# Shaping a minibinder for a flavin reductase-like protein

An arginine on the target's first helix offers a binder both a positive charge and a long flank to pack against. Around it lies a mixed surface of charged, polar and aromatic residues. The target is a flavin reductase-like domain-containing protein from Sphingomonadaceae, and the binder has 73 residues. All structures and binding effects here come from computation, not measurement.

Target sequence: MFRQSMRRLASSVSVVACLADGEWVGMSATSVTSLTMDPPALLVCVNKQASMAAHLTLGMHFSVNLLNREHEGLSAAFGSSKLRAERFKDGGWAAGSSGVPVMGEALAAIECTVDKMVEYGSHVIVIGRVEEVRMGNEAHPLVYFDGKYR

Starting binder: MLLTPEDLEGKTDEEAAKAFAEQKDENMQFGEPGVAEKNADLIEDYFVARGYKPTGNNDPNAPMSEIFERVPQ

Here is the predicted structure of the unmutated complex.
């Protein structure tokens, strides 16, 4: 019942990206939420078993890249290990101020520093203090709802 | 639970497509890219070898024809 109820929660799709030992890595996420403006902060929920989780600890940098409808294929690539080599080829990715990948085609790309972490069960809530925001062109956001991209 | 190729041998194509959609939906909803990602990749390989590709529909209650589509020859 809980899994079925979550399919009715429409969520915008983002790619969360960072550096793992000097390499660009990322994951698709529906759990990004604005938190507060004092200081400007957001959060994302990360599975402890995701390879990226080890690189999202206090003081580390990451980006949140808001996707539009044209980025469905890009989102799918970050959800498949066999497409790992394709993940950063499209989307206009470039190094941000902290060296993390930043998506030039995103609706917005937000660079953050991990400021707090809260563990719960299989996951950690990563609270990111906002360092820099790059606004992209307006477009229809990529939404995940009822098992489908919208 | 991590699937093996032997686990797929006991499924119909409809059952395998349902399992694929469940794994992809779980990953998108709860961010479980480890086991769920590997399971989805295994099932995808099975269908790709048979001339299909995913549509992006991860509704496990949808028919196989909405989850996978035939790649034109």
């Amino acid at each position: 019942m809980f899994r079925q109820s979550m399919r009715r929660l429409a969520s915008s799709v983002s790619v969360v990206a960072c550096l793992a030992d000097g390499e660009w890595v990322g994951m698709s996420a529906t759990s990004v939420t604005s938190l507060t403006m004092d200081p400007p902060a957001l959060l994302v929920c990360v599975n402890k078993q995701a390879s990226m989780a080890a690189h999202l600890t206090l003081g580390m940098h990451f980006s949140v890249n808001l996707l539009n409808r044209e980025h469905e294929g890009l989102s799918a690539a970050f959800g498949s290990s066999k497409l790992r080599a394709e993940r950063f080829k499209d989307g206009g990715w470039a190094a941000g101020s902290s060296g993390v990948p930043v998506m030039g085609e995103a609706l917005a790309a937000i660079e953050c520093t991990v400021d707090k972490m809260v563990e719960y069960g299989s996951h950690v809530i990563v609270i990111g203090r906002v360092e820099e925001v790059r606004m992209g062109n307006e477009a229809h956001p990529l939404v995940y709802f009822d098992g489908k991209y919208r | 639970m991590l699937l093996t190729p032997e686990d797929l041998e006991g499924k119909t194509d409809e059952e395998a497509a349902k399992a694929f959609a469940e794994q992809k939906d779980e990953n998108m909803q709860f961010g479980e890219p480890g086991v769920a990602e590997k399971n989805a990749d295994l099932i995808e390989d099975y269908f790709v070898a048979r001339g299909y590709k995913p549509t992006g529909n991860n509704d496990p209650n949808a028919p196989m024809s909405e989850i996978f589509e035939r790649v034109p020859q």

Each mutant is built on the best design so far, the incumbent, and compared with it. Edits always refer to the binder.

## Helix 2, its following loop and the flanking contacts

What does G31Q do in the loop after helix 2?

Result: The edit is predicted to be neutral. Glutamine keeps glycine's backbone hydrogen bond to target Asn47 and adds contacts with target Thr30, Ser31 and His123. There is evidently room for a side chain, but the starting design remains the incumbent.

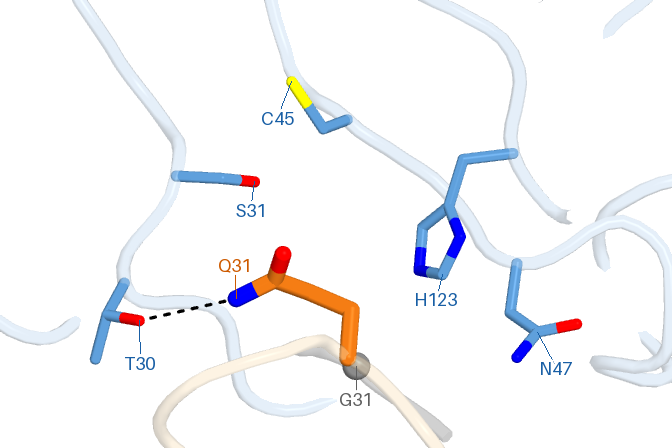
G31Q beside target Thr30, Ser31 and Asn47, with the old side chain gray, the new one orange and target residues blue. These views use one predicted model apiece and draw its polar contacts as dashes; the text goes by what most predictions agree on, which may be fewer bonds.

How do K24Y, E37T and P60Y fare together?

Result: They are predicted to be severely damaging. In the incumbent, Lys24 hydrogen-bonds to the backbone of target Gly79, and Pro60 rests on target Arg7. The mutant cannot be placed reliably, so the cause is unclear.

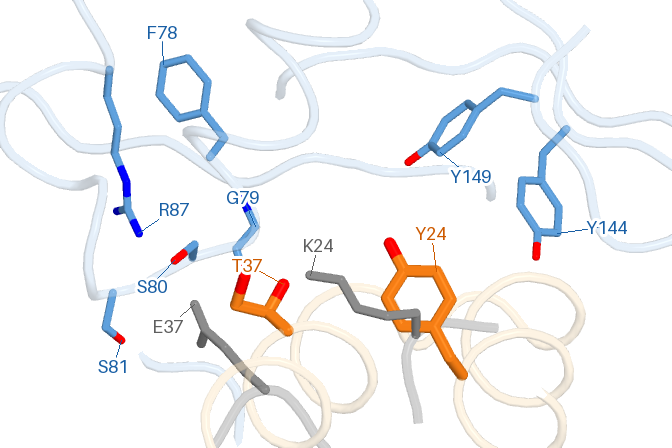
E37T and K24Y near target Gly79, Ser81 and Arg87.

What about three tyrosines, M28Y, E37Y and N58Y?

Result: This mutant is predicted to bind more weakly. Binder Met28 sits among target Val13, Tyr144 and Tyr149; its replacement leaves Val13 and hydrogen-bonds to target Ser75 and Tyr149. Binder Tyr37 reaches target Ser81 and Arg87, and Tyr58 packs against target Tyr144. Meanwhile, binder Gly31 loses its bond to target Asn47, so the added bulk may unsettle the loop.

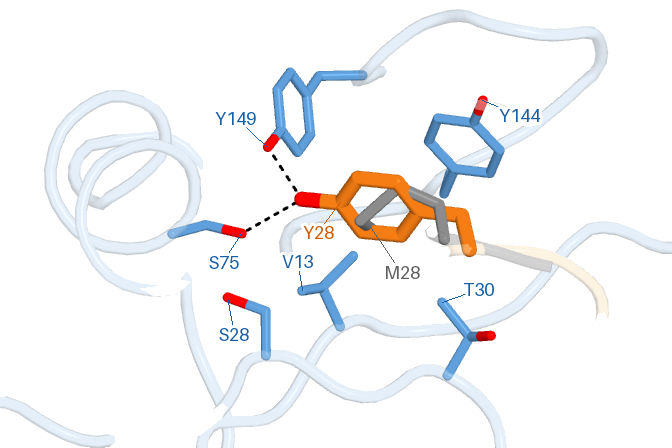
M28Y among target Val13, Ser75, Tyr144 and Tyr149.

What follows from D25Y with E32R?

Result: The pair is expected to hurt. Binder Asp25 forms a salt bridge with target Arg7 and a hydrogen bond with Tyr144. Tyrosine packs against both and bonds to the target backbone, but carries no charge. The new Arg32 also lies near target Arg3, where like charges probably repel.

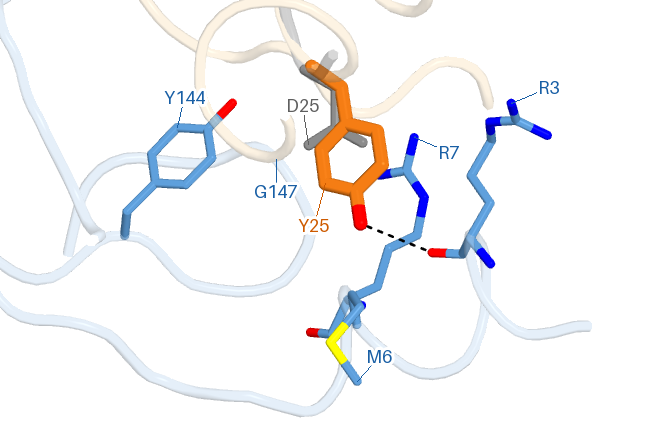
D25Y with target Arg3, Arg7 and Tyr144.

Can E26W and E44K stand in for two helical glutamates?

Result: They are predicted to weaken binding. Binder Trp26 still lies against target Arg3 but gives up the salt bridge, and Lys44 drops glutamate's contact with target Lys82. Both edits remove an acid facing a positive residue, a plausible cost.

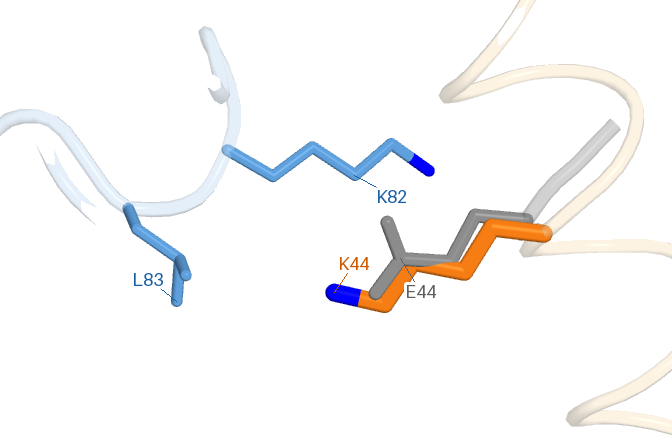
E44K near target Lys82 and Leu83.

How does the loop respond to E32D and P33Y?

Result: The pair is predicted to be tolerated, without displacing the incumbent. Binder Asp32 hydrogen-bonds to target Asn47, which glutamate only grazes. Tyr33 trades proline's contacts with target Asn47 and Ala50 for Met27, Ser28 and Gly79, perhaps an even exchange.

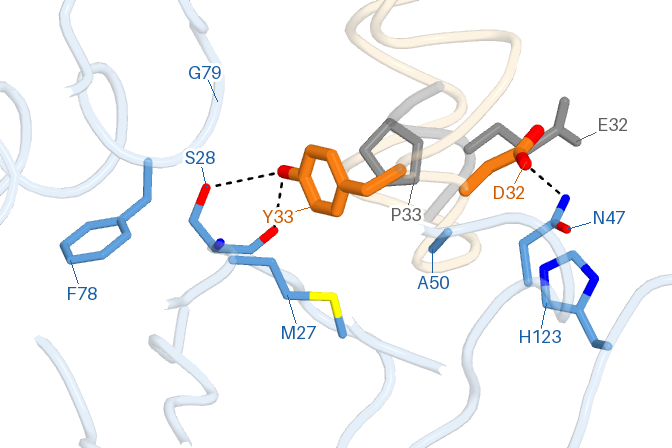
P33Y and E32D near target Met27, Ser28, Asn47 and Gly79.

What happens when Q29I accompanies G31Q?

Result: Predicted binding is essentially unchanged. Binder Ile29 cannot make glutamine's hydrogen bond to the backbone of target Met6, but it packs against Met6 and Arg7, which may compensate. Binder Gln31 again bonds to target Thr30.

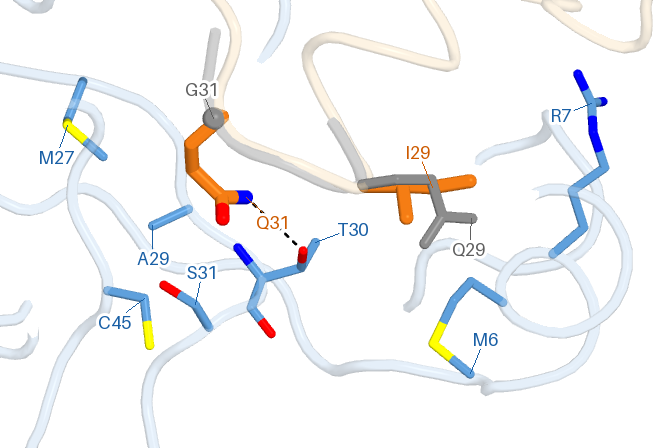
G31Q and Q29I with target Met6, Arg7 and Thr30.

Where do E32S and G56E, in separate loops, leave the design?

Result: They are predicted to be deleterious. Binder Ser32 gains a hydrogen bond to target Asn47 while binder Gly31 loses one. Glu56 brings a negative charge close to target Glu72, a likely penalty, though neither edit is tested alone.

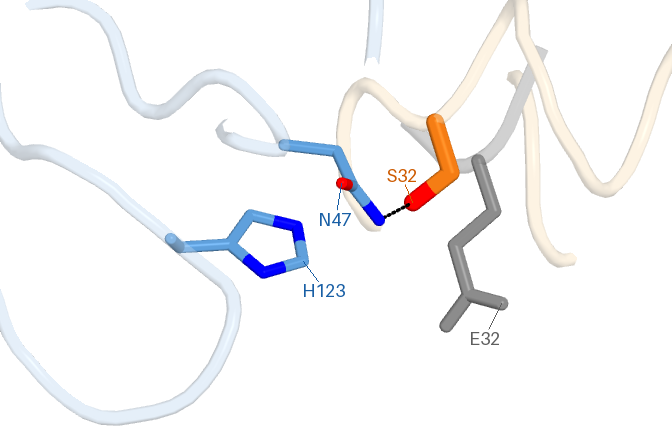
E32S beside target Asn47 and His123.

## The charged faces of helices 2 and 3

What is the combined effect of D25S, E26V and D45M?

Result: The mutant is predicted to bind far more weakly. The original acids form salt bridges with target Arg7, Arg3 and Lys82, respectively. No dependable model of the complex emerges, but removing all of these bridges is a reasonable explanation.

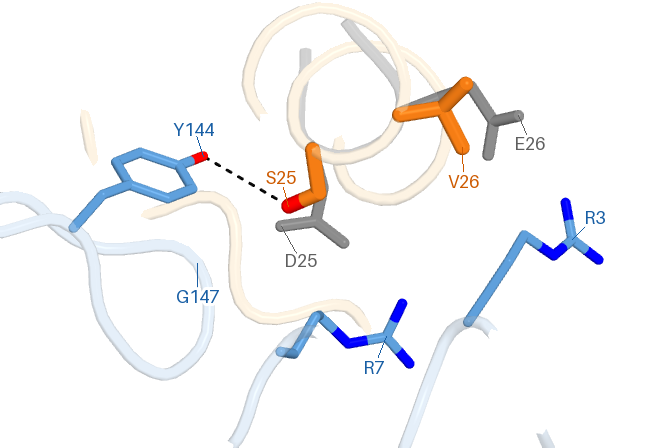
D25S and E26V near target Arg3 and Arg7.

How do K24S, E37N and N57D compare with the incumbent?

Result: Together they are expected to hurt. Binder Asp57 adds a salt bridge to asparagine's packing on target Lys148, and position 37 stays marginal. The short Ser24 loses lysine's bond to the backbone of target Gly79, which may outweigh the new bridge.

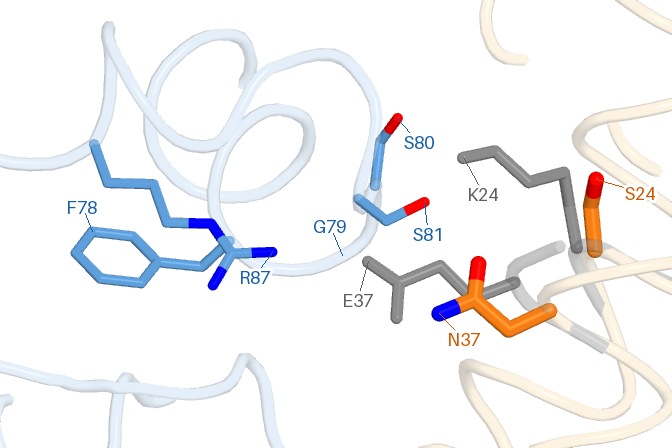
E37N and K24S near target Gly79, Ser80 and Ser81.

Does one extra methylene group, D25E, matter?

Result: This edit is predicted to be highly damaging. The charge is unchanged, yet the binder's placement becomes uncertain. Aspartate's length may be what lets it engage target Arg7 and Tyr144 at once.

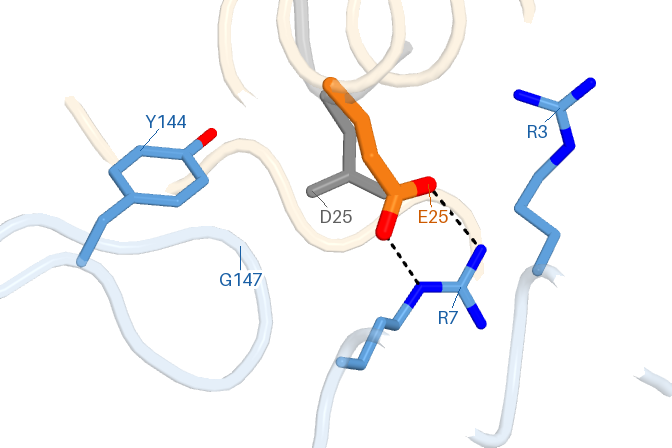
D25E near target Arg7 and Tyr144.

And what of D45N, in helix 3?

Result: It is predicted to be neutral, and the incumbent stays. The salt bridge to target Lys82 becomes a hydrogen bond, and binder Asp41 now packs against that lysine. A polar partner seems sufficient here.

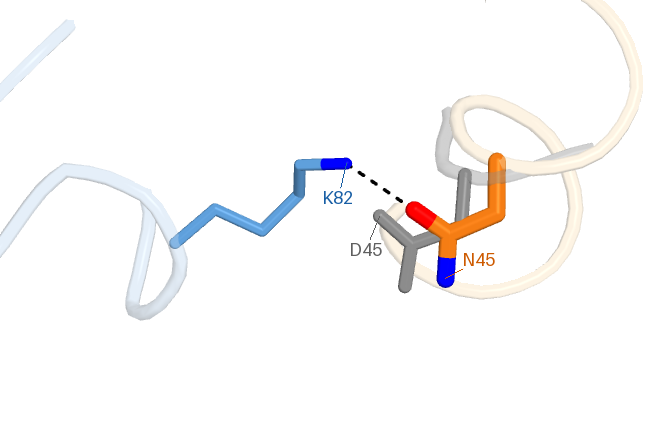
D45N beside target Lys82.

## The center of the interface and its rim

What do M28Y, G31Y and P60Y do as a group?

Result: They are predicted to weaken binding greatly. The incumbent has flexible Met28 against target Tyr144 and Tyr149, tiny Gly31 by target Asn47, and compact Pro60 on target Arg7. Three rings may crowd these sites, but without a trustworthy structure none can be singled out.

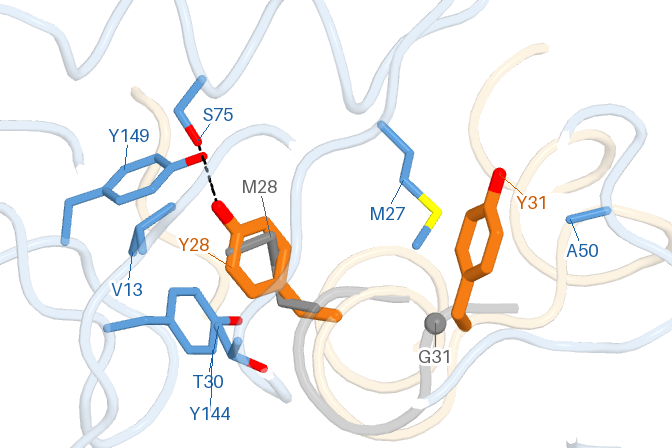
M28Y and G31Y near target Val13, Thr30 and Tyr149.

What happens when F30G removes a ring from helix 2?

Result: The edit is predicted to be deleterious. The backbone bond to target His123 survives, but packing against target Phe2 and Met6 disappears, and binder Gln29 stops packing on Met6. The ring's hydrophobic contact probably matters, and glycine may also loosen the helix.

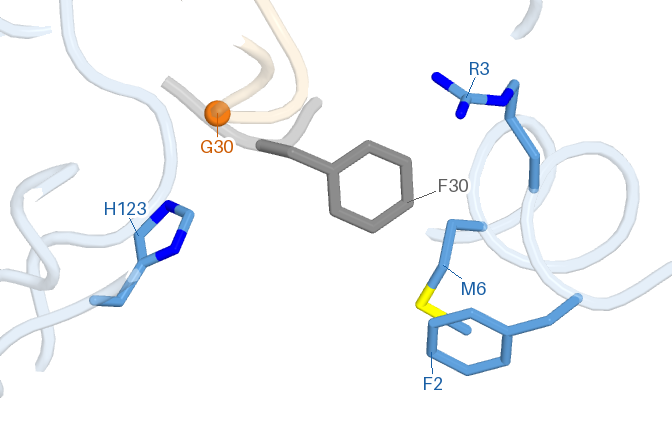
F30G with target Phe2, Met6 and His123.

How do G31Q, P33Y and G56L behave together?

Result: The mutant is predicted to bind more tightly and becomes the incumbent. Binder Gln31 bonds to target Thr30 and His123 and packs against target Ser31 and Cys45. Tyr33 settles on target Ser28 and Gly79. Leu56 lies against target Glu72 and Tyr149, adding a nonpolar surface where glycine has almost no contact. The first two edits have already appeared in neutral mutants, which makes leucine a candidate for the gain, though it may need the combination.

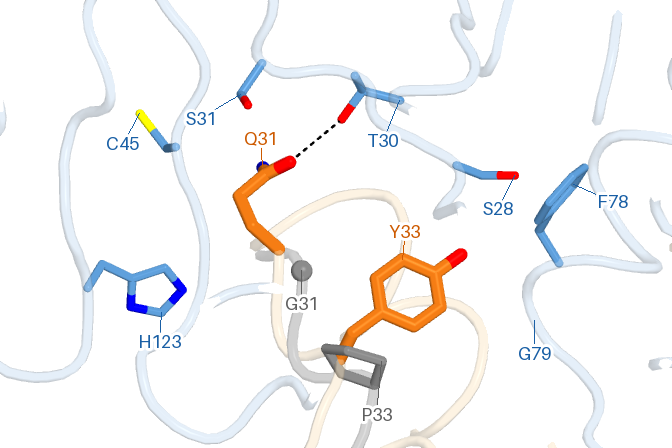
G31Q and P33Y with target Ser28, Thr30, Gly79 and His123.

On this background, what comes of D25Y, V35Q and E44Y?

Result: The set is predicted to be damaging. Binder Tyr25 again forfeits the salt bridge to target Arg7. Gln35 loses valine's packing on target Gln49, and Tyr44 stays against target Lys82 but loses glutamate's hydrogen bond to Ser80. Any of these losses could contribute.

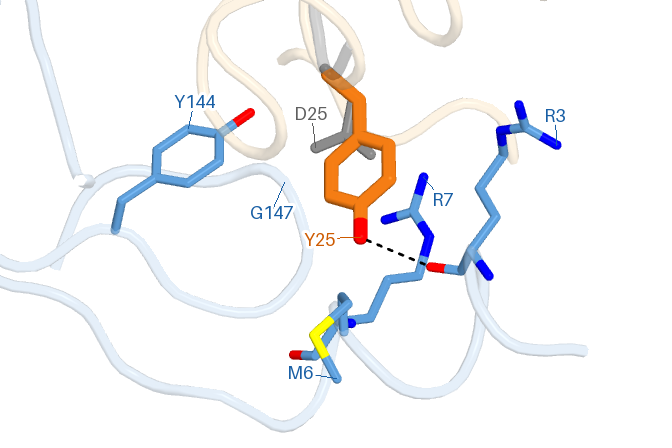
D25Y beside target Arg3, Arg7 and Tyr144.

What about E32D paired with V35T?

Result: The pair is predicted to be advantageous and is carried forward. Binder Asp32 keeps the hydrogen bond to target Asn47, while Thr35 only brushes target Gln49. Binder Gln31 gains packing on target Ala29 but loses its bond to His123. The contacts do not explain the improvement.

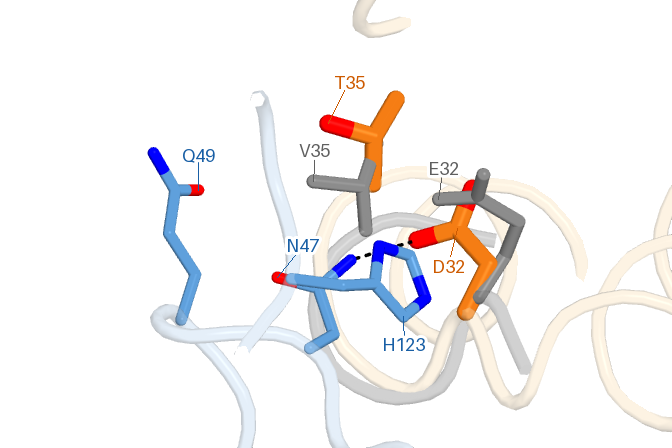
E32D and V35T near target Asn47 and Gln49.

How does the incumbent take F30Y and E44D?

Result: These edits are predicted to weaken binding. Binder Tyr30 keeps phenylalanine's contacts with target Phe2, Met6 and His123, whereas the shorter Asp44 no longer holds target Lys82. Lost reach is the visible change, although a hydroxyl in a hydrophobic patch could also cost something.

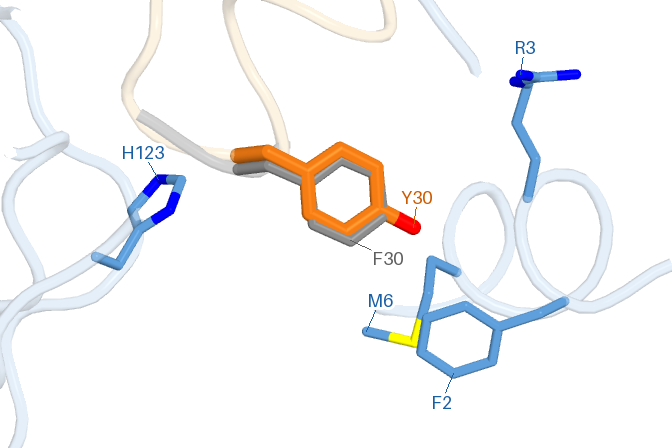
F30Y with target Phe2, Met6 and His123.

What does P60E do in the loop after helix 3?

Result: It is predicted to strengthen binding and joins the incumbent. Proline only packs on target Arg7, while glutamate forms salt bridges with Arg3 and Arg7 and a hydrogen bond with Gln4. Binder Asp25 switches its bridge from Arg7 to Arg3, and Glu26 loses its own. An added acid likely suits this positive patch, even with that reshuffling.

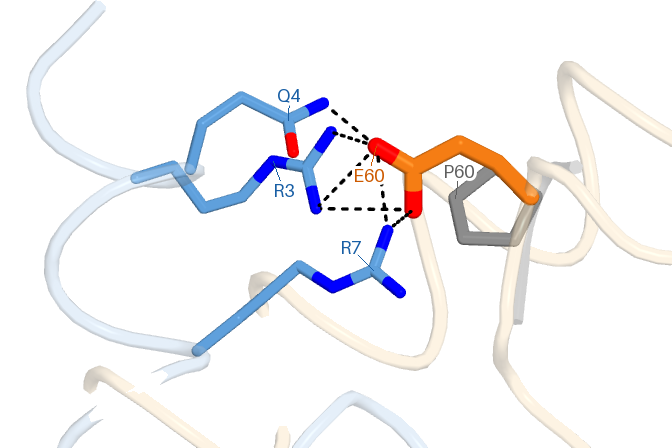
P60E with target Arg3, Gln4 and Arg7.

## What the target wants

The best design carries G31Q, E32D, P33Y, V35T, G56L and P60E. It has a confidently modelled interface and is predicted to bind far more tightly than the start.

Final binder: MLLTPEDLEGKTDEEAAKAFAEQKDENMQFQDYGTAEKNADLIEDYFVARGYKPTLNNDENAPMSEIFERVPQ

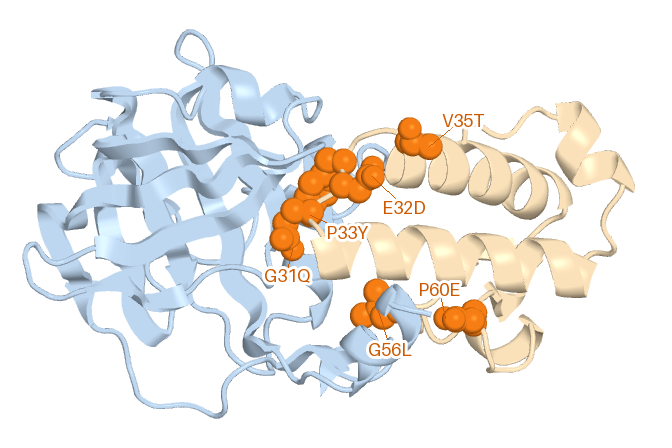
The final complex, with the target pale blue, the binder pale orange and the changed side chains as orange spheres.

The predictions favor acids facing target Arg3 and Arg7, specifically aspartate at binder position 25 and glutamate at 60. They favor binder Phe30 against target Phe2, and Met28 against target Tyr144 and Tyr149. Binder Gln31, Tyr33 and Leu56 extend the packing, and Asp32 and Thr35 complete the design, though their support comes only from combinations. Near target Lys82, glutamate appears best at binder position 44, while 45 accepts aspartate or asparagine.

The clearest things to avoid are lengthening binder Asp25 and stripping the ring from Phe30. Combined edits also caution against removing several salt bridges, losing binder Lys24, adding tyrosines at binder positions 25, 28 or 60, and placing like charges beside target Arg3 or Glu72.